Replacements in a minibinder against an anti-sigma factor antagonist

The target was an anti-sigma factor antagonist from Streptosporangium.

Target sequence: MSDIPNNSGFHVRADTRGRCTTLHAAGALDYGSSPLLKEQTDAVLEAMDHPRLVIDLTEVTFCDSTGYGVLMYALTHVRRLAGTLILVGTSAVMRQRLNRLGVGELFDTRSTVEEAINAFPAPG

Starting binder sequence: MLDLSKRHREFMAGLRRVVTEDDLRDLNEEIQDLEVALFAWKAVTGGRKKRRLYDQFEVHADRVTRKAKRLIEERARQ

Every structure and binding outcome described here was computed, not measured.

Round 1 made the replacements E29Q and V36R in the binder's second helix. Glu29 had formed a salt bridge with target Arg97, and Val36 had rested against target Ser65, Tyr68 and Leu101. The variant was predicted to engage the target less strongly than the starting design, which remained the incumbent, the best so far. No reliable bound structure emerged. A long, positive arginine probably suited this partly hydrophobic site poorly, although removing the charge of Glu29 may also have mattered.

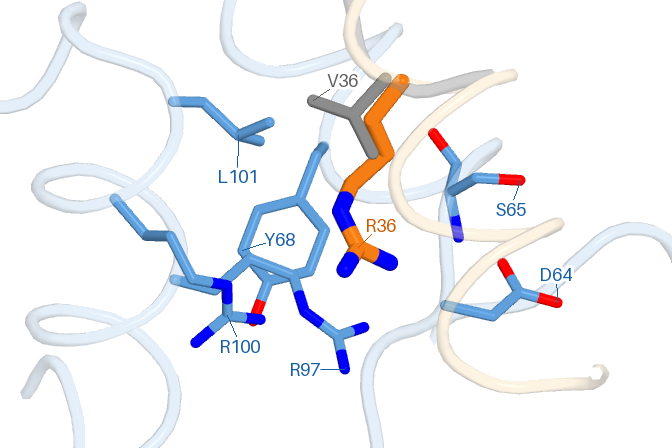
V36R laid onto the earlier pose, with the old side chain gray, the new one orange, and target residues including Ser65, Tyr68 and Leu101 blue. Here and below, any dashes link polar atoms that lie close in one sampled model; some don't hold up in repeat predictions, and the text doesn't count them.

Round 2 tried A43D near the end of that helix, where Ala43 had touched target Met72 and made a backbone hydrogen bond to target Thr76. The predicted interaction suffered, and the binder could not be placed with confidence. A likely reason was the cost of stripping water from a carboxylate beside the nonpolar methionine.

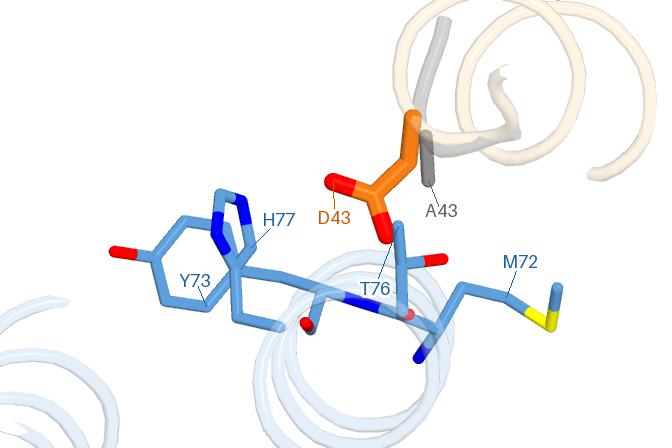
A43D laid onto the earlier pose, near target Met72, Tyr73, Thr76 and His77.

Round 3 combined A43R, at the same contact with target Met72, with V44Q in the following loop, where Val44 had only grazed target Thr76. Following these replacements, the target was expected to be bound worse than by the incumbent. The binder's placement was uncertain. Long polar side chains may have fitted badly here, but their effects could not be separated.

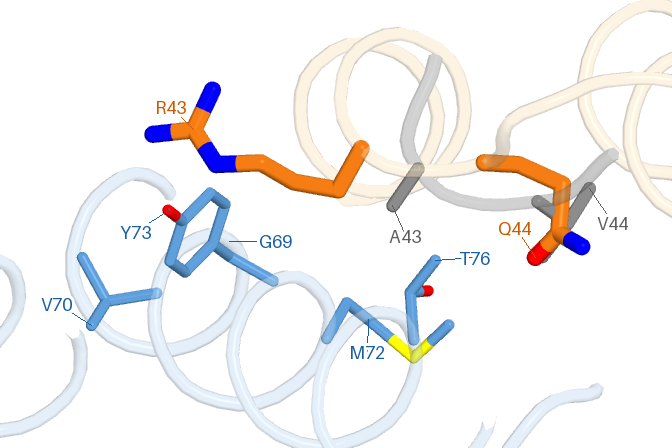
A43R and V44Q with target Gly69, Val70, Met72, Tyr73 and Thr76.

Round 4 introduced D33P into the second helix. Binder Asp33 had formed salt bridges with target Arg97 and Arg100 and lain against target Leu101. The computed verdict was reduced binding, with no dependable pose. Proline lacks both the charge and a backbone NH for helical hydrogen bonding, and this particular design may have had too little support elsewhere to absorb the change.

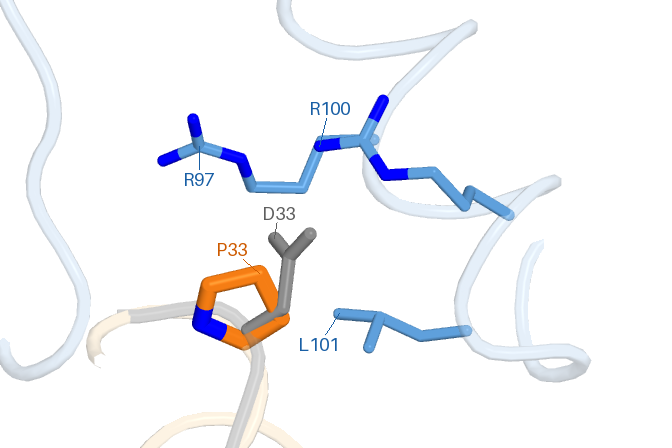
D33P laid onto the earlier pose, beside target Arg97, Arg100 and Leu101.

Round 5 paired V36A with Q56Y. Binder Val36 had sat among target Ser65, Tyr68 and Leu101, while Gln56, in the third helix, had brushed target Arg100 and Leu101. The variant was predicted to engage the target less strongly than the incumbent, and its contacts were unresolved. Alanine may have left the valine's space underfilled, though the bulky tyrosine could also have interfered.

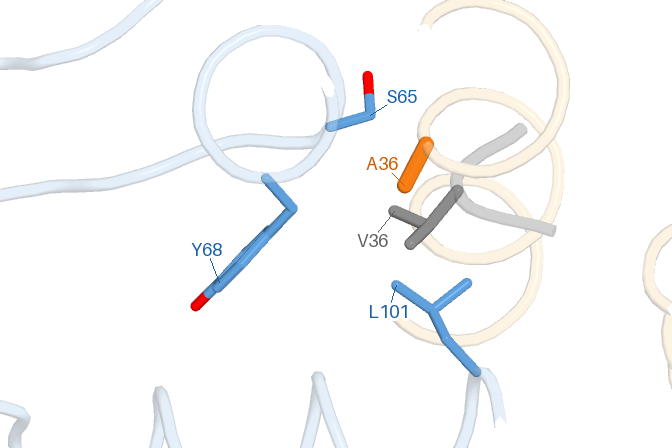
V36A with target Ser65, Tyr68 and Leu101.

Round 6 made E35Y and A37L in the second helix. Binder Glu35 had hydrogen-bonded to target Ser65, and Ala37 had made no consistent contact. The predicted interaction benefited greatly, and the variant became the incumbent. Tyr35 lay against target Ser65, Leu37 reached target Leu101, and binder Gln56 gained a hydrogen bond to the backbone of Leu101. Binder Gln32 and Ala43 lost their hydrogen bonds to target Arg97 and Thr76, respectively, and binder Phe39 left target Ser65. Burying leucine against leucine plausibly outweighed these losses, although this round isolated neither replacement.

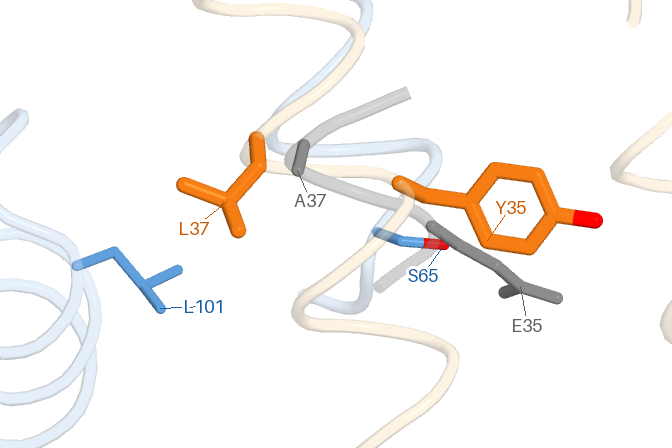
E35Y and A37L with target Ser65 and Leu101.

Round 7 tried E29Q and A43Q, changing the binder's salt bridge to target Arg97 and its contact with target Met72. With both in place, the target was expected to be bound far worse than by the incumbent. No trustworthy pose was found. Lost charge attraction at position 29, crowding at position 43, or both could have been responsible.

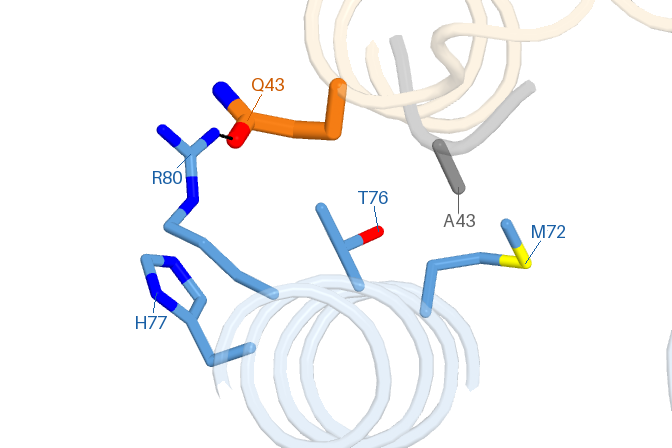
A43Q with target Met72, Thr76, His77 and Arg80.

Round 8 combined Q32G and V36F. Binder Gln32 had touched target Asp64 and Ser65 and hydrogen-bonded to the serine's backbone, while Val36 had met target Ser65, Tyr68 and Leu101. The computed verdict was greatly reduced binding, with no clear bound arrangement. Phenylalanine, though hydrophobic, may have been too large, and glycine both removed a contacting side chain and probably loosened the helix.

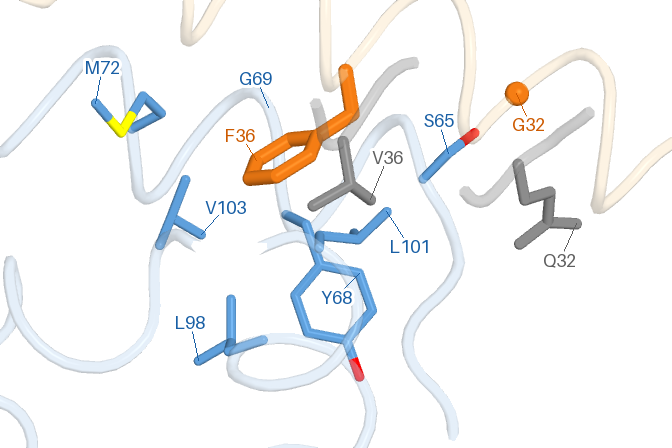
V36F and Q32G with target residues including Ser65, Tyr68, Met72 and Leu101.

Round 9 made R9P and D33V. Arg9, in the binder's first helix, had leaned on target Tyr31, and Asp33 had paired with target Arg97 and Arg100. The variant was predicted to engage the target far less strongly than the incumbent and could not be positioned reliably. Proline may have disrupted the first helix, while valine removed a charge and is itself a mediocre helix former.

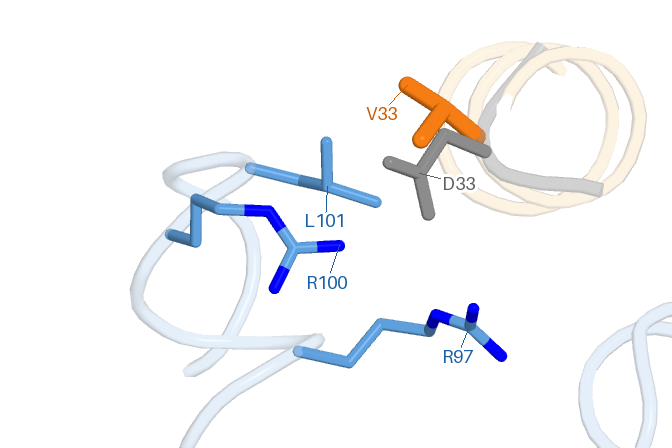
D33V laid onto the earlier pose, beside target Arg97, Arg100 and Leu101.

Round 10 paired V36I with H60E. Binder Val36 still lay against target Ser65, Tyr68 and Leu101, whereas His60, in the third helix, by now had no lasting contact. The modelled interaction benefited, and the variant became the incumbent. Ile36 kept the valine's contacts and added target Arg97, while Glu60 found no steady partner. Binder Met1 reached target Gly69 and Val70, binder Glu29 added a backbone hydrogen bond to Arg97, and binder Tyr35 eased away from Ser65. Isoleucine's extra carbon probably filled the site more fully, but a negative charge near the target's arginines could also have helped.

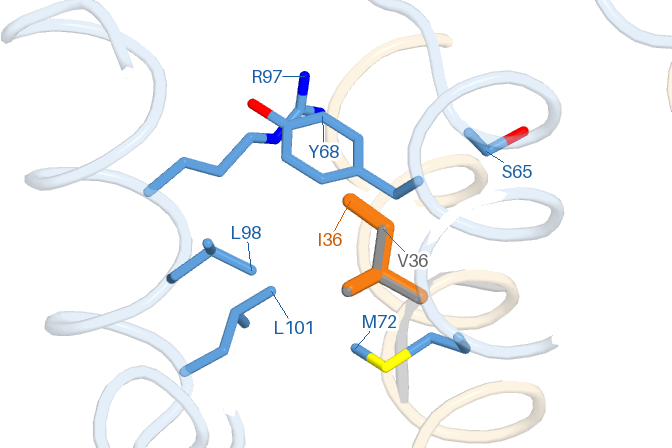
V36I with target residues including Ser65, Tyr68, Arg97 and Leu101.

Round 11 tried E73A in the third helix, where binder Glu73 had made no persistent target contact. Following E73A, the target was expected to be bound about as well as by the incumbent, which was kept. Ala73 was likewise unengaged, and binder Met1 lost touch with target Gly69. The position presumably lay too far from the interface to matter.

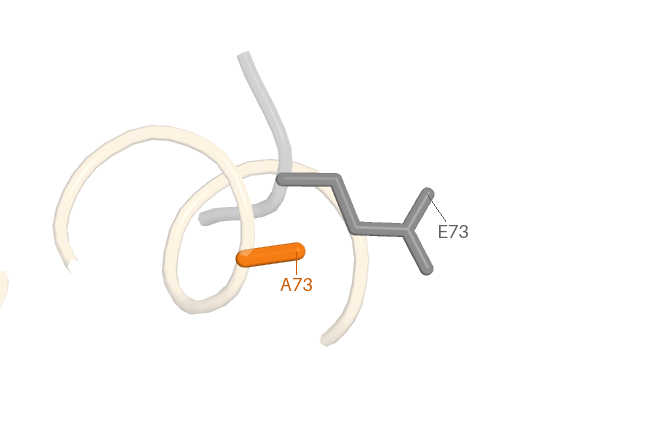
E73A, with no target residue close enough to be drawn.

Round 12 applied D33P to the current incumbent, whose Asp33 still bridged target Arg97 and Arg100 and touched target Leu101. The computed verdict was essentially unchanged binding, and the replacement was not carried forward. Pro33 kept only the Leu101 contact. Binder Glu60 now formed a salt bridge with Arg100 and joined binder Gln56 against Leu101, while binder Met1 and Arg9 lost their contacts. The contrast with round 4 suggested that a replacement's cost depended on its surroundings: Glu60 and the fuller hydrophobic packing may have compensated here.

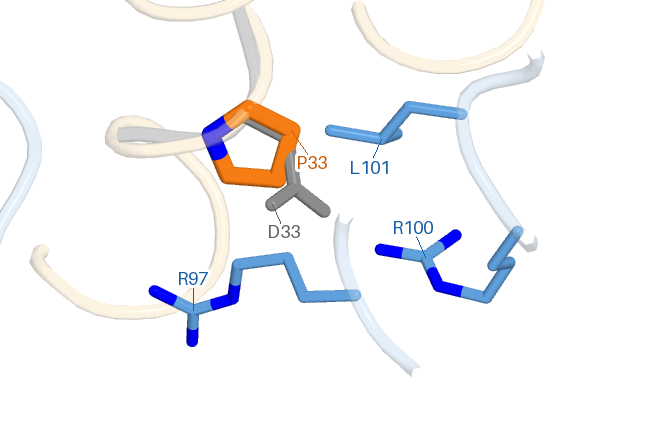
D33P with target Arg97, Arg100 and Leu101.

Round 13 combined F39S and R52V. Phe39, in the second helix, had covered target Gly69 and Met72, and Arg52, in the third, had hydrogen-bonded to the backbone of target Gly102. The variant was predicted to engage the target less strongly than the incumbent. Ser39 touched only Met72, and Val52 had no stable partner. Glycine leaves a shallow space on a helix that an aromatic ring can cover, so losing the ring was a plausible cause, alongside the lost hydrogen bond.

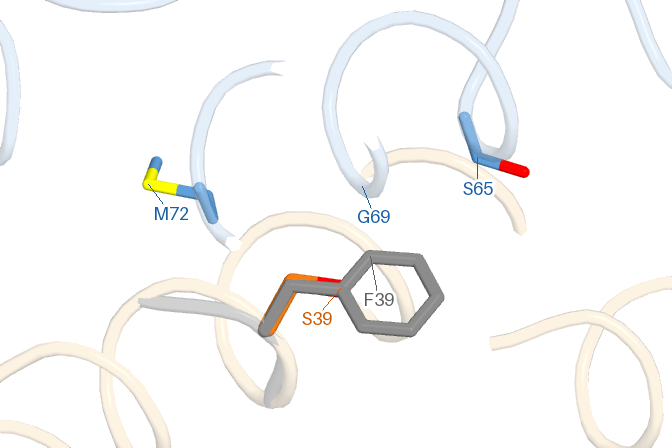
F39S with target Ser65, Gly69 and Met72.

Round 14 made R52Q alone, again changing the binder residue bonded to target Gly102. The predicted interaction was largely unaffected, and the incumbent stayed. Gln52 made no regular contact, but binder Lys49 took over the bond to Gly102, and binder Met1 left target Val70. Arg52 thus seemed replaceable, which pointed toward F39S in the previous round, although valine at position 52 was never tested alone.

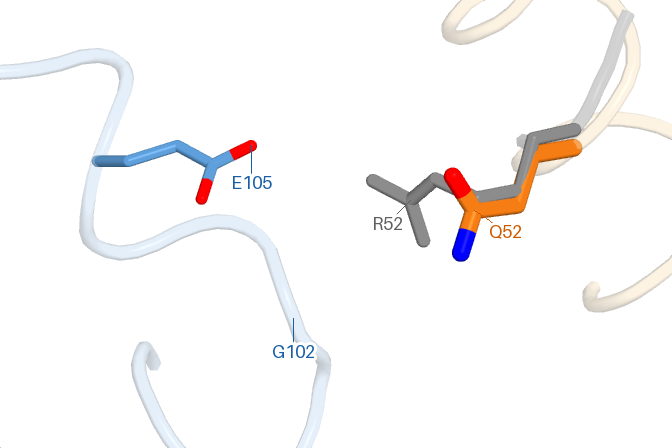
R52Q with target Gly102 and Glu105.

Round 15 tried A40G and A43L in the second helix. Both alanines had touched target Met72, and Ala40 had also met target Val103. After these replacements, the target was expected to be bound far worse than by the incumbent, and the pose was uncertain. Glycine may have cost packing and helix stability, while leucine may have been too big for so close an approach.

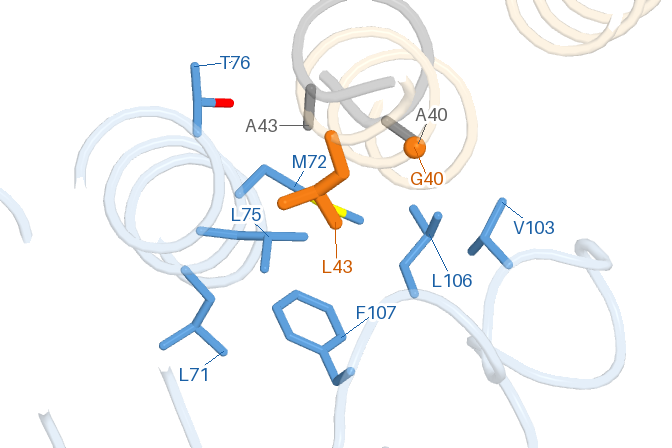
A43L and A40G laid onto the earlier pose, near target residues including Met72, Thr76, Val103 and Leu106.

Round 16 paired D33Q with A40W. Binder Asp33 had held target Arg97 and Arg100, and Ala40 had nestled against target Met72 and Val103. The computed verdict was greatly reduced binding, without a credible pose. Since this incumbent had tolerated losing the aspartate in round 12, crowding by tryptophan was the likelier explanation, though it was not isolated.

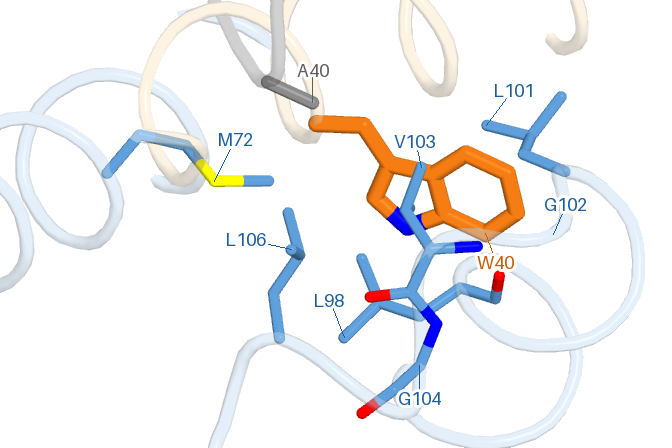
A40W laid onto the earlier pose, near target residues including Met72, Leu101, Val103 and Leu106.

Round 17 made Y35E, returning the starting residue to a position where binder Tyr35 only skimmed target Ser65. The variant was predicted to engage the target far more strongly than the incumbent and took its place. Glu35 both hydrogen-bonded to Ser65 and packed against it. Binder Gln56 and Glu60 settled onto target Leu101, while the contacts of binder Met1 and Arg9 disappeared. A carboxylate probably suited the small polar serine better than an aromatic ring did. This also suggested that A37L had driven the gain in round 6, despite its companion.

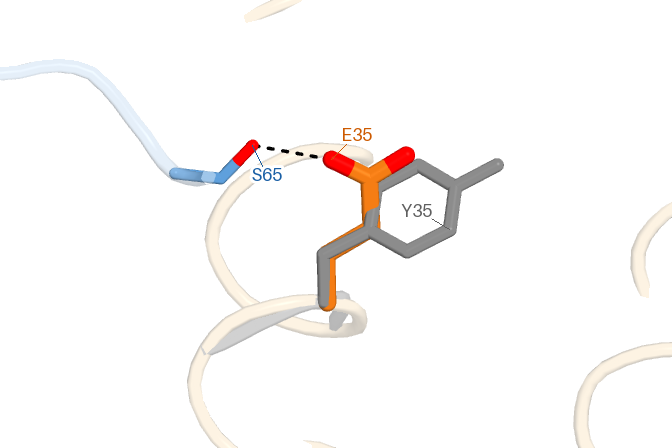
Y35E with target Ser65.

Round 18 tried I36D, where binder Ile36 had fitted among target Ser65, Tyr68, Arg97 and Leu101. The predicted interaction suffered greatly, and no reliable complex emerged. Even with Arg97 nearby, burying a charge and giving up hydrophobic packing probably cost more than a salt bridge could repay.

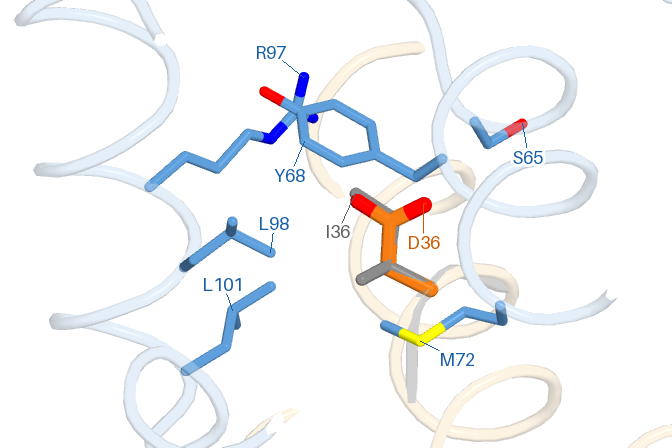
I36D laid onto the earlier pose, among target residues including Ser65, Tyr68, Arg97 and Leu101.

The best design overall came from round 17. It carried V36I, A37L and H60E and was predicted to bind far better than the start.

Final binder sequence: MLDLSKRHREFMAGLRRVVTEDDLRDLNEEIQDLEILLFAWKAVTGGRKKRRLYDQFEVEADRVTRKAKRLIEERARQ

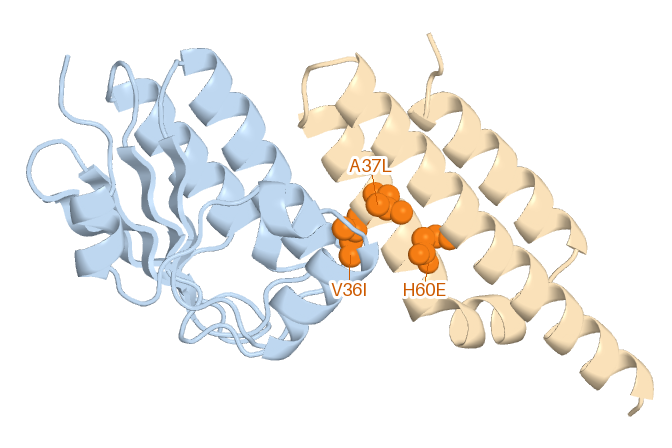
The whole final complex, with the target pale blue, the binder pale orange, and the side chains that differ from the start as orange spheres.

The predictions favored an interface carried by the binder's second helix, with medium-sized aliphatic residues at its center: Ile36 against target Tyr68 and Leu101, and Leu37 against that same leucine. Further along, they favored an aromatic Phe39 over target Gly69 and Met72, and small alanines at positions 40 and 43 beside Met72. At the polar edge, binder Glu35 was strongly preferred to tyrosine opposite target Ser65, whose backbone bonded to binder Gln32. Binder Glu29 paired with target Arg97, and binder Asp33 with both Arg97 and Arg100, although the aspartate was dispensable in one improved background. From the third helix, Gln56 and Glu60 added packing around target Leu101.

The predictions disfavored aspartate at binder positions 36 and 43 most directly. Paired replacements gave less certain warnings against arginine, alanine or phenylalanine at 36, larger side chains at 40 and 43, serine at 39, and a neutral residue at 29. Glycine and proline within the helices were usually accompanied by weaker predicted binding.